Target, BolA-like protein 2: MELSADYLREKLRQDLEAEHVEVEDTTLNRCATSFRVLVVSAKFEGKPLLQRHRLVNECLAEELPHIHAFEQKTLTPEQWTRQRRE

Starting nanobody: QVQLVESGGGLVQAGGSLRLSCAASGIISSSGVMAWYRQDPGKQRALVARISSGGRTDYDDSVKGRFTISRDNAKNTVHLQMNSLKPEDTAVYYCNAHSEWSGRDYWGQGTQVTVSS

Modelled complex:
Amino acid sequence: MELSADYLREKLRQDLEAEHVEVEDTTLNRCATSFRVLVVSAKFEGKPLLQRHRLVNECLAEELPHIHAFEQKTLTPEQWTRQRRE
Amino acid sequence: QVQLVESGGGLVQAGGSLRLSCAASGIISSSGVMAWYRQDPGKQRALVARISSGGRTDYDDSVKGRFTISRDNAKNTVHLQMNSLKPEDTAVYYCNAHSEWSGRDYWGQGTQVTVSS
């Protein structure tokens, strides 16, 4: 199965009940598959960064072994409101 | 790296309609702000319509009531329905998406809209 930004976005949106998701395919030419993601979810509230990242990693447990480089930003809705562009 | 792909432009008579569409070609997927801009020869790109992640829309005064921006949440695509077209709507139209991860804007290559009288 070939991983895509759209597949990852929809999976993260559904599984984490995210109000916002951005996924970018950062794979360089002929390099192993790489992605960066920004996820906004109330499920991150009250959690330190490592626990937020664990939630994402658990959501993508089947996909991550096939991803060479994976970067993530995990925001609460409050953090998102302060950061987002209108 | 990432390039948005516009479609739906063309030649139409005044009073007619066109529907522009824009999609990231599978490289970026975002529910962030998306927009349509136009560019006239020798000028900077100007905002025509914008839709936020929450669905809030904003329009240039010259197109209000005639153009409608919408988005397909499942496909991260944006559309511009252009009704009651006028010759002054003639321009190259560009799709724009803002990345909240990087703070950068992504653009398409543009699609020509030509409205004849």

The site centred on the target's acidic strand from His20 to Asp25, with neighbouring strands carrying Arg36, Leu38 and Lys73. Around it lay a helix bearing Ala5, Asp6 and Arg9, and the C-terminal stretch from Trp80 to Glu86. Numbering is sequential along each chain, with no antibody scheme applied.

Every complex here was modelled, so structures and outcomes alike are predictions rather than measurements. Each variant was built on and compared with the baseline, the best design up to that point.

## Variant 1

The first edit was Ser29→Pro, in CDR1. The serine lay against target Ala5, Asp6 and Arg9, hydrogen-bonded to the latter two, and paired its backbone with Val23. Predicted affinity was lower, and the complex could not be modelled reliably. Proline has neither a hydroxyl nor a backbone NH, so it probably could not sustain those bonds.

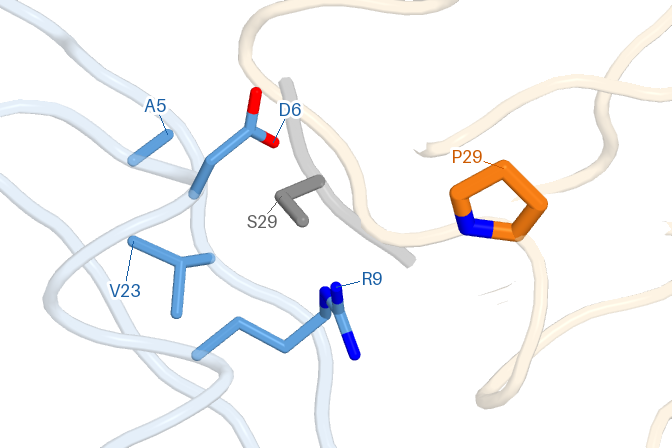
Ser29→Pro overlaid on the baseline pose near Asp6, Arg9 and Val23, with the old side chain gray, the new one orange and target residues blue. Only one of the repeated predictions is pictured each time, with dashes for its possible hydrogen bonds; the discussion ignores those that don't recur across predictions.

## Variant 2

Ser29→Arg replaced the same serine between the target's helix and strand. The predicted loss was large, with no dependable placement. Arginine can donate hydrogen bonds, but it too lacks serine's short hydroxyl, and it would bring bulk and positive charge close to target Arg9.

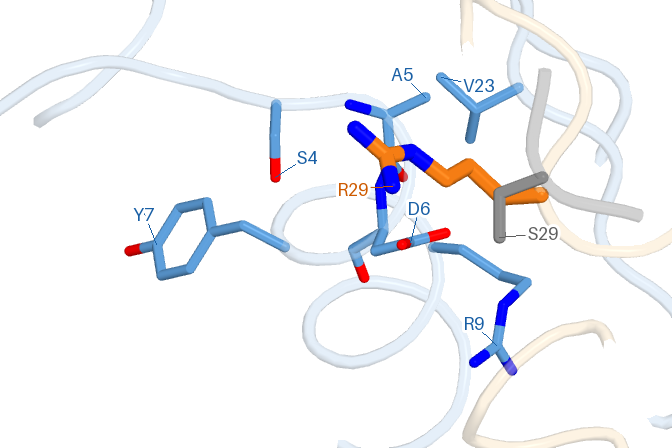
Ser29→Arg overlaid on the baseline pose near target Asp6, Arg9 and Val23.

## Variant 3

Next came Ile27→Asn + Ser29→Leu + Trp101→Phe. Besides Ser29, this altered Ile27, backbone-paired with target Asp25, and CDR3's Trp101, which lay across target Arg36, Val37, Leu38, Glu71 and Lys73. The set was predicted to be severely damaging, and the pose became uncertain. Phenylalanine is smaller and lacks the ring NH that presumably bonded to Val37's backbone, though its share of the loss was not isolated.

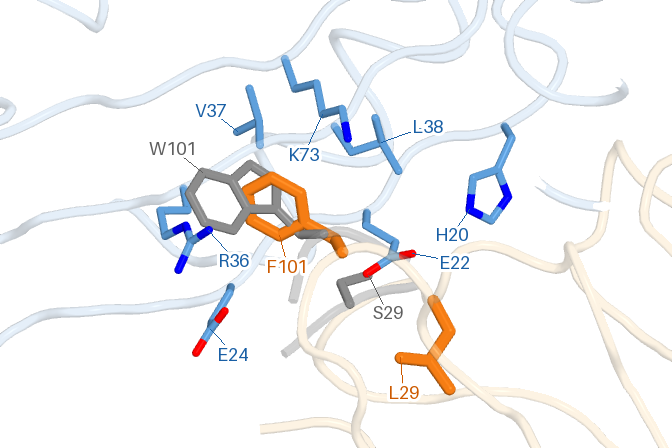
Trp101→Phe and Ser29→Leu, with target Glu22, Arg36, Val37, Leu38 and Lys73.

## Variant 4

In Ser29→Ile + Ser30→Asp + Asp105→Val, the helix-binding serine changed along with Ser30, which rested on target Glu22, and Asp105, which had no lasting contact. A loss was predicted, and no clear binding mode emerged. The missing hydroxyl at 29 and a new carboxylate near Glu22 were both plausible causes.

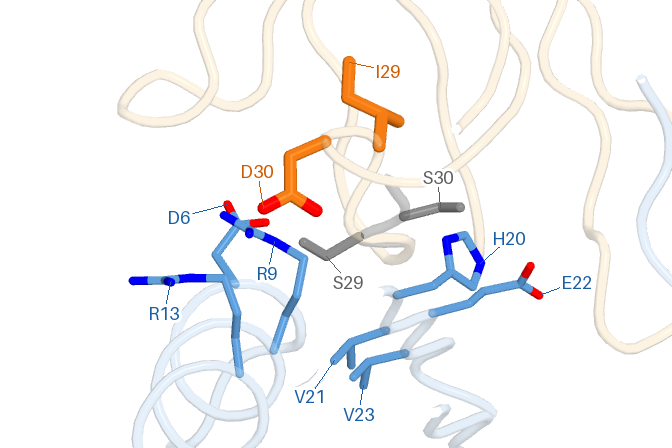
Ser29→Ile and Ser30→Asp overlaid on the baseline pose near target Asp6, Arg9 and Glu22.

## Variant 5

Ser29→Asp + Arg104→Lys + Asp105→Tyr combined the Ser29 site with CDR3 positions that had no regular target partner. Predicted affinity fell sharply, leaving the placement unresolved. Aspartate might have suited target Arg9, but it cannot donate a side-chain hydrogen bond to Asp6 and would probably repel it.

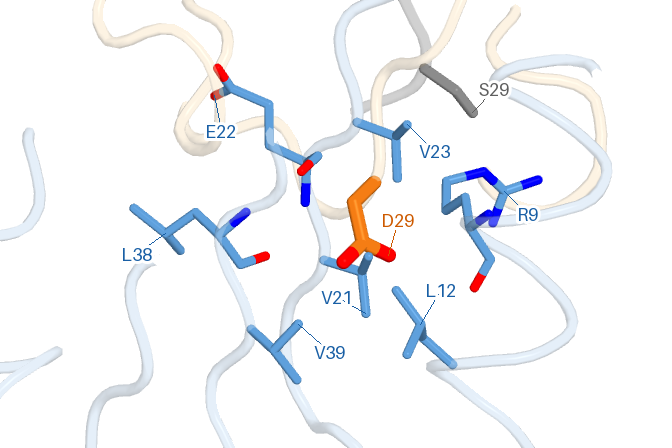
Ser29→Asp overlaid on the baseline pose near target Arg9, Glu22 and Val23.

## Variant 6

Ser29→Lys + Ser30→Val + Gly32→Thr stayed within CDR1, where the serines met the target's helix and Glu22, and Gly32 grazed His20. The result was a large predicted loss without a trustworthy pose. Losing Ser29's bonds could again have contributed, as could the constraint of β-branched residues in the loop.

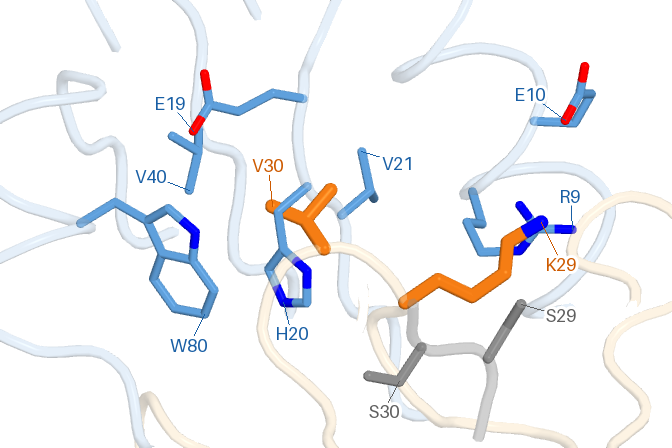
Ser29→Lys and Ser30→Val overlaid on the baseline pose near target Arg9, His20 and Val21.

## Variant 7

Ser29→Pro + Arg56→Ser + Arg104→Lys paired proline at the helix contact with edits to arginines in CDR2 and CDR3, neither in steady contact with the target. Predicted affinity was much lower, and the pose was again unreliable. Proline alone had cost less, suggesting that an arginine mattered in a way the contacts did not explain.

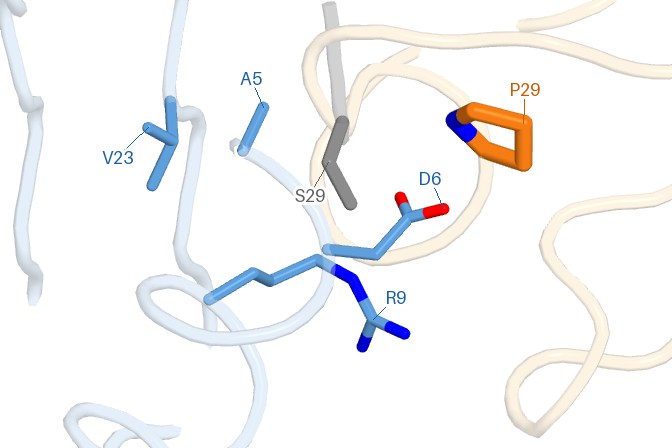
Ser29→Pro overlaid on the baseline pose near target Ala5, Asp6, Arg9 and Val23.

## Variant 8

Ser31→Arg + Ser99→Ala + Ser102→Phe replaced Ser31's hydroxyl, bonded to target His20, Ser99's, bonded to Glu22, and that of the largely unengaged Ser102. This was predicted to be strongly damaging, with no settled arrangement. Removing polar links to the strand while adding bulky groups may have spoiled the fit.

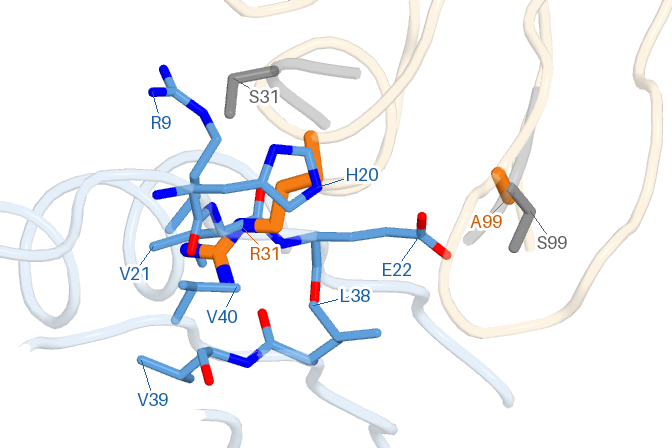
Ser31→Arg and Ser99→Ala overlaid on the baseline pose near target His20, Glu22 and Leu38.

## Variant 9

Of the residues changed in Gly26→Arg + Ser31→Ala + Ser52→Asp, only Ser31 had a persistent contact, its bond to target His20. A steep loss was predicted, and the nanobody could not be placed with confidence. Alanine cannot make that side-chain bond, though the other edits may have disturbed the loops or their charge.

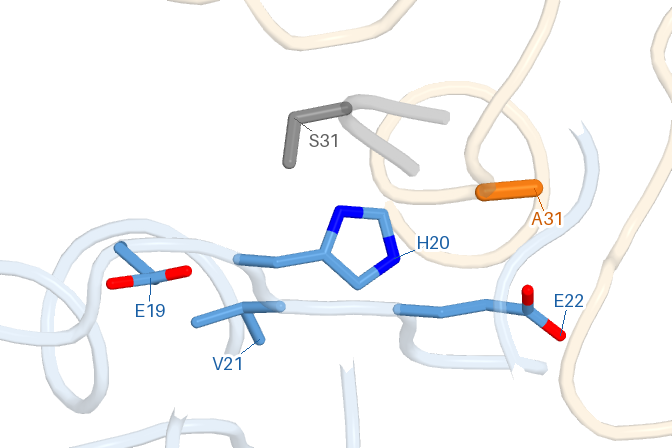
Ser31→Ala overlaid on the baseline pose near target His20, Val21 and Glu22.

## Variant 10

Ser29→Ala + Ser30→Arg + Ser99→Thr altered the serine at the target's helix and both serines touching Glu22. Predicted affinity was lower and the pose indeterminate. Alanine is small, so crowding at 29 was an unlikely cause; the absent hydroxyl fitted better, although either companion edit could have contributed.

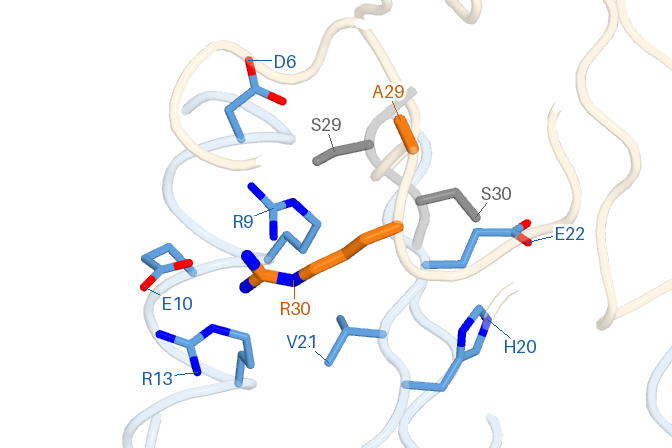
Ser29→Ala and Ser30→Arg overlaid on the baseline pose near target Asp6, Arg9 and Glu22.

## Variant 11

The edits were Ile28→Ser + Gly32→Gln + Glu100→Gln. Ile28 had only brushed the target's helix and strand, and Gly32 its His20. Glu100 lay against target Trp80 and Arg84 and hydrogen-bonded to Glu22 and the Arg85 backbone. The predicted gain was large, and all three edits entered the baseline.

Ser28 now hydrogen-bonded to target Asp6 and Arg9, and Gln32 rested on Glu22. Gln100 kept the earlier hydrogen bonds and lay against Glu22, Trp80 and Arg85. Binder Ser99 traded target Glu22 for Glu24, while Tyr106 gained a bond to Arg36. Better polar pairing and less negative charge beside an acidic strand probably helped, but no edit was tested alone.

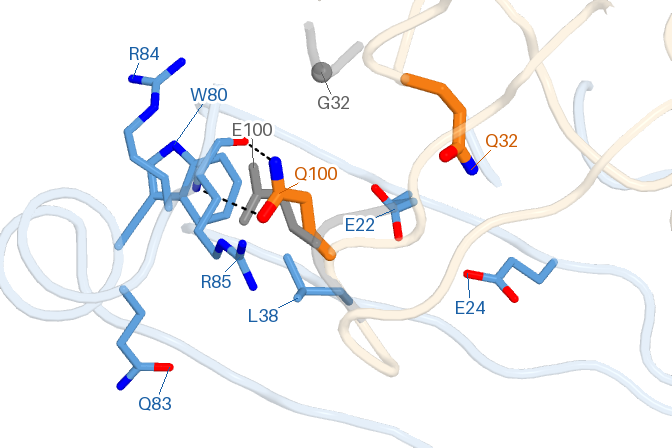
Glu100→Gln and Gly32→Gln, with target Glu22, Glu24, Trp80 and Arg85.

## Variant 12

Ser99→Pro changed the CDR3 serine now bonded to target Glu24. Predicted affinity dropped greatly. Proline still touched Glu24 but made no hydrogen bond, and binder Gln32 and Gln100 lost their packing against Glu22. That spread suggested the rigid ring had distorted the loop, beyond simply removing a hydroxyl.

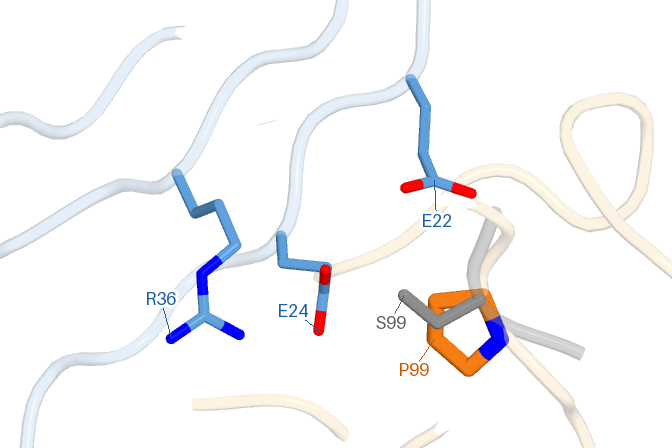
Ser99→Pro beside target Glu22, Glu24 and Arg36.

## Variant 13

Ser30→Gly + Ser53→Phe + Ser102→Gly replaced serines that made only glancing contact with target Arg9, His20 and Arg36, respectively. The combination was predicted to be advantageous and became the baseline. CDR2's Phe53 settled against target His20, Trp80 and Glu86, and binder Ser28 paired its backbone with Val23, while the glycines contributed little contact. An aromatic ring beside histidine and tryptophan was the likeliest benefit, though Gly30 may have helped CDR1 adjust.

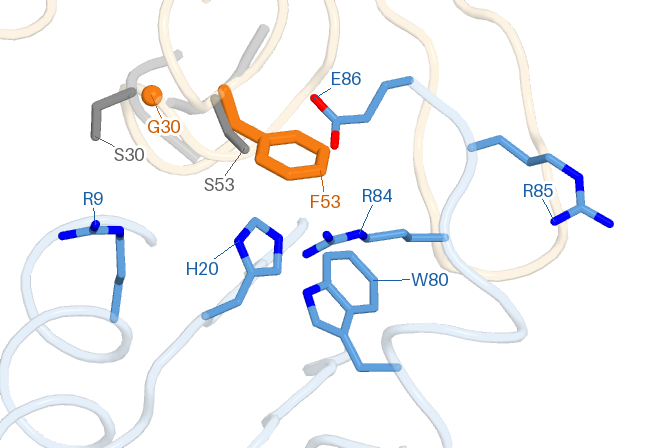
Ser53→Phe and Ser30→Gly, with target Arg9, His20, Trp80 and Glu86.

## Variant 14

Gly102→Ser reversed one of those edits, at a glycine that just reached target Lys73. Predicted affinity was higher, so the serine was carried forward. It only skimmed target Arg36, but binder Gln32 gained a bond to Glu24, Gln100 and Trp101 made added contact with Glu22, and Arg104 no longer sat near the like-charged Arg36. Serine probably acted indirectly, by steadying CDR3. The previous gain thus appeared to belong to Phe53, Gly30 or both.

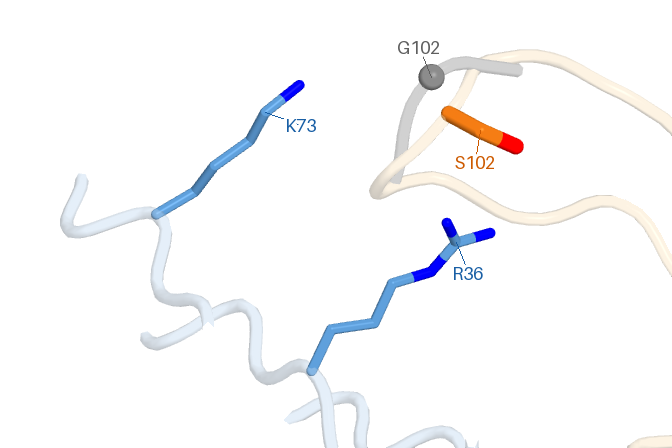
Gly102→Ser near target Arg36 and Lys73.

## Variant 15

Ser31→Asn + Ser52→Gln + Phe53→Ile changed Ser31, which contacted target His20 and Glu22, Ser52, bonded to Glu86, and the ring against His20, Trp80 and Glu86. A large loss was predicted. Asn31 hardly reached His20, Gln52 touched Glu86 without bonding, and Ile53 retained only Trp80. The longer amides apparently missed the serines' geometry, and isoleucine covered less than the flat ring.

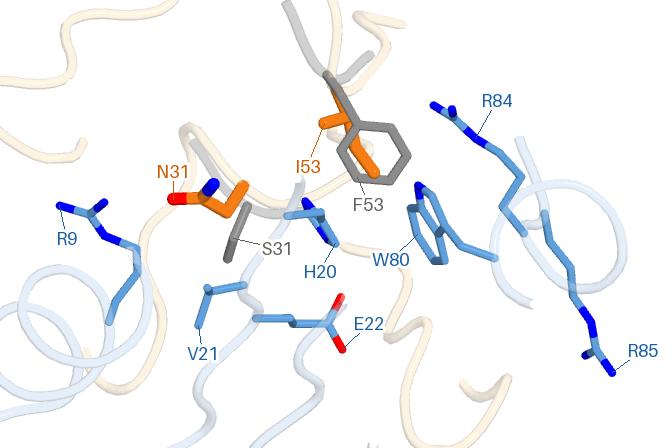
Phe53→Ile and Ser31→Asn, with target His20, Glu22 and Trp80.

## Variant 16

In Gly26→Ser + Gln32→Leu + Ser99→Ala, the glycine had paired with target Asp25's backbone, Gln32 had touched Glu22, and both Gln32 and Ser99 had bonded to Glu24. The set was predicted to be tolerated, with affinity about unchanged, and the baseline stayed. Ser26 preserved the pairing, while Leu32 and Ala99 made only light contact. New contacts from binder Val2, Ile27 and Ser28 may have compensated. Tolerance of Ala99 supported backbone distortion as proline's problem there.

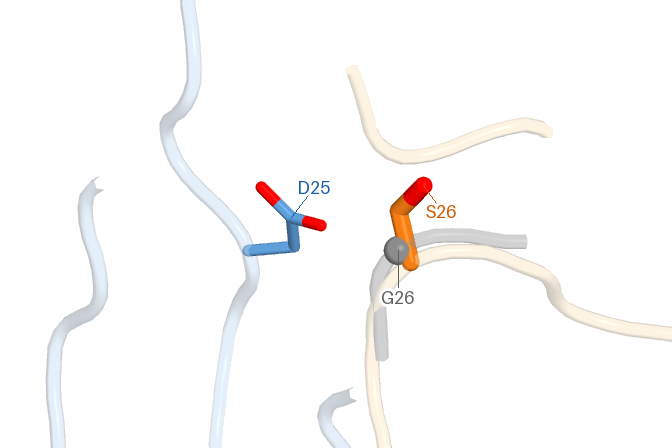
Gly26→Ser beside target Asp25.

## Variant 17

Ser28→Arg + Ser99→Arg + Tyr106→Ala changed Ser28, tucked against target Ala5, Arg9 and Val23, Ser99, bonded to Glu24, and Tyr106, bonded to Glu24 and Arg36. Predicted affinity was far lower, with no credible pose. The arginines probably overfilled tight positions despite the acidic surroundings, while alanine removed the tyrosine's bridge between strands.

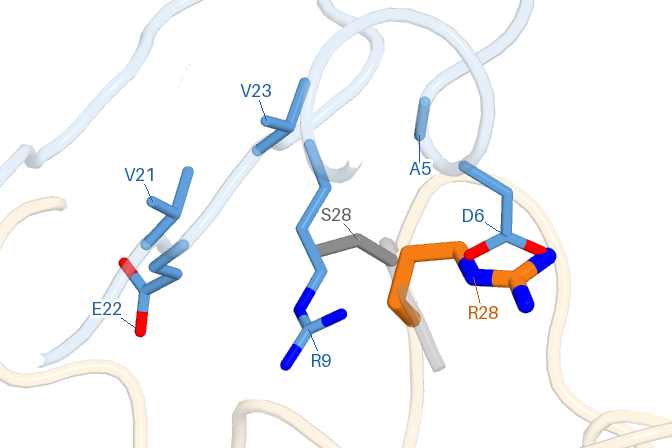
Ser28→Arg overlaid on the baseline pose near target Ala5, Asp6, Arg9 and Val23.

## The final design and what the target favors

The best design was variant 14, carrying Ile28→Ser + Ser30→Gly + Gly32→Gln + Ser53→Phe + Glu100→Gln. Its interface was confidently modelled and its predicted affinity far above that of the start.

Final nanobody: QVQLVESGGGLVQAGGSLRLSCAASGISSGSQVMAWYRQDPGKQRALVARISFGGRTDYDDSVKGRFTISRDNAKNTVHLQMNSLKPEDTAVYYCNAHSQWSGRDYWGQGTQVTVSS

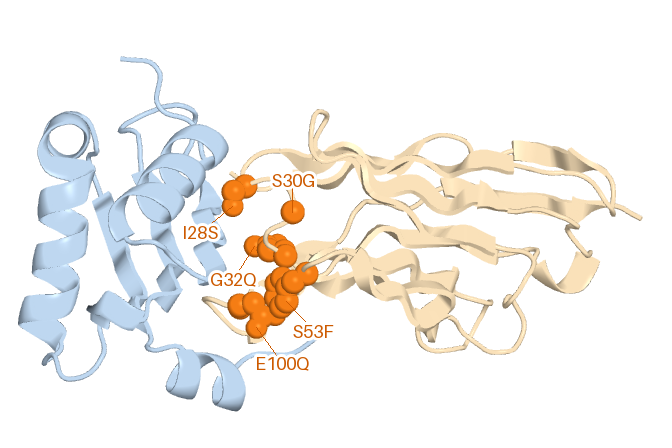
The final complex, target pale blue and binder pale orange, with side chains that differ from the start as orange spheres.

The predictions favored a CDR1 that paired its backbone with target Val23 and Asp25 and presented small hydroxyl side chains: Ser28 and Ser29 at the helix, and Ser31 near His20. In CDR2 they favored an aromatic at 53 against target His20 and Trp80, with Ser52 and Arg56 engaging Glu86. In CDR3 they favored neutral Gln100 by target Glu22, Trp101 across Arg36 to Leu38 and Lys73, Ser102 supporting the loop, and Tyr106 linking Glu24 to Arg36. Binder positions 26, 32 and 99 allowed some latitude.

Much of this rested on grouped edits. The clearest things to avoid, each a predicted loss on its own, were proline or arginine at 29, proline at 99 and glycine at 102. More tentatively, the models disfavored any other replacement of Ser29, and bulky or charged side chains in place of the serines facing the target's strand.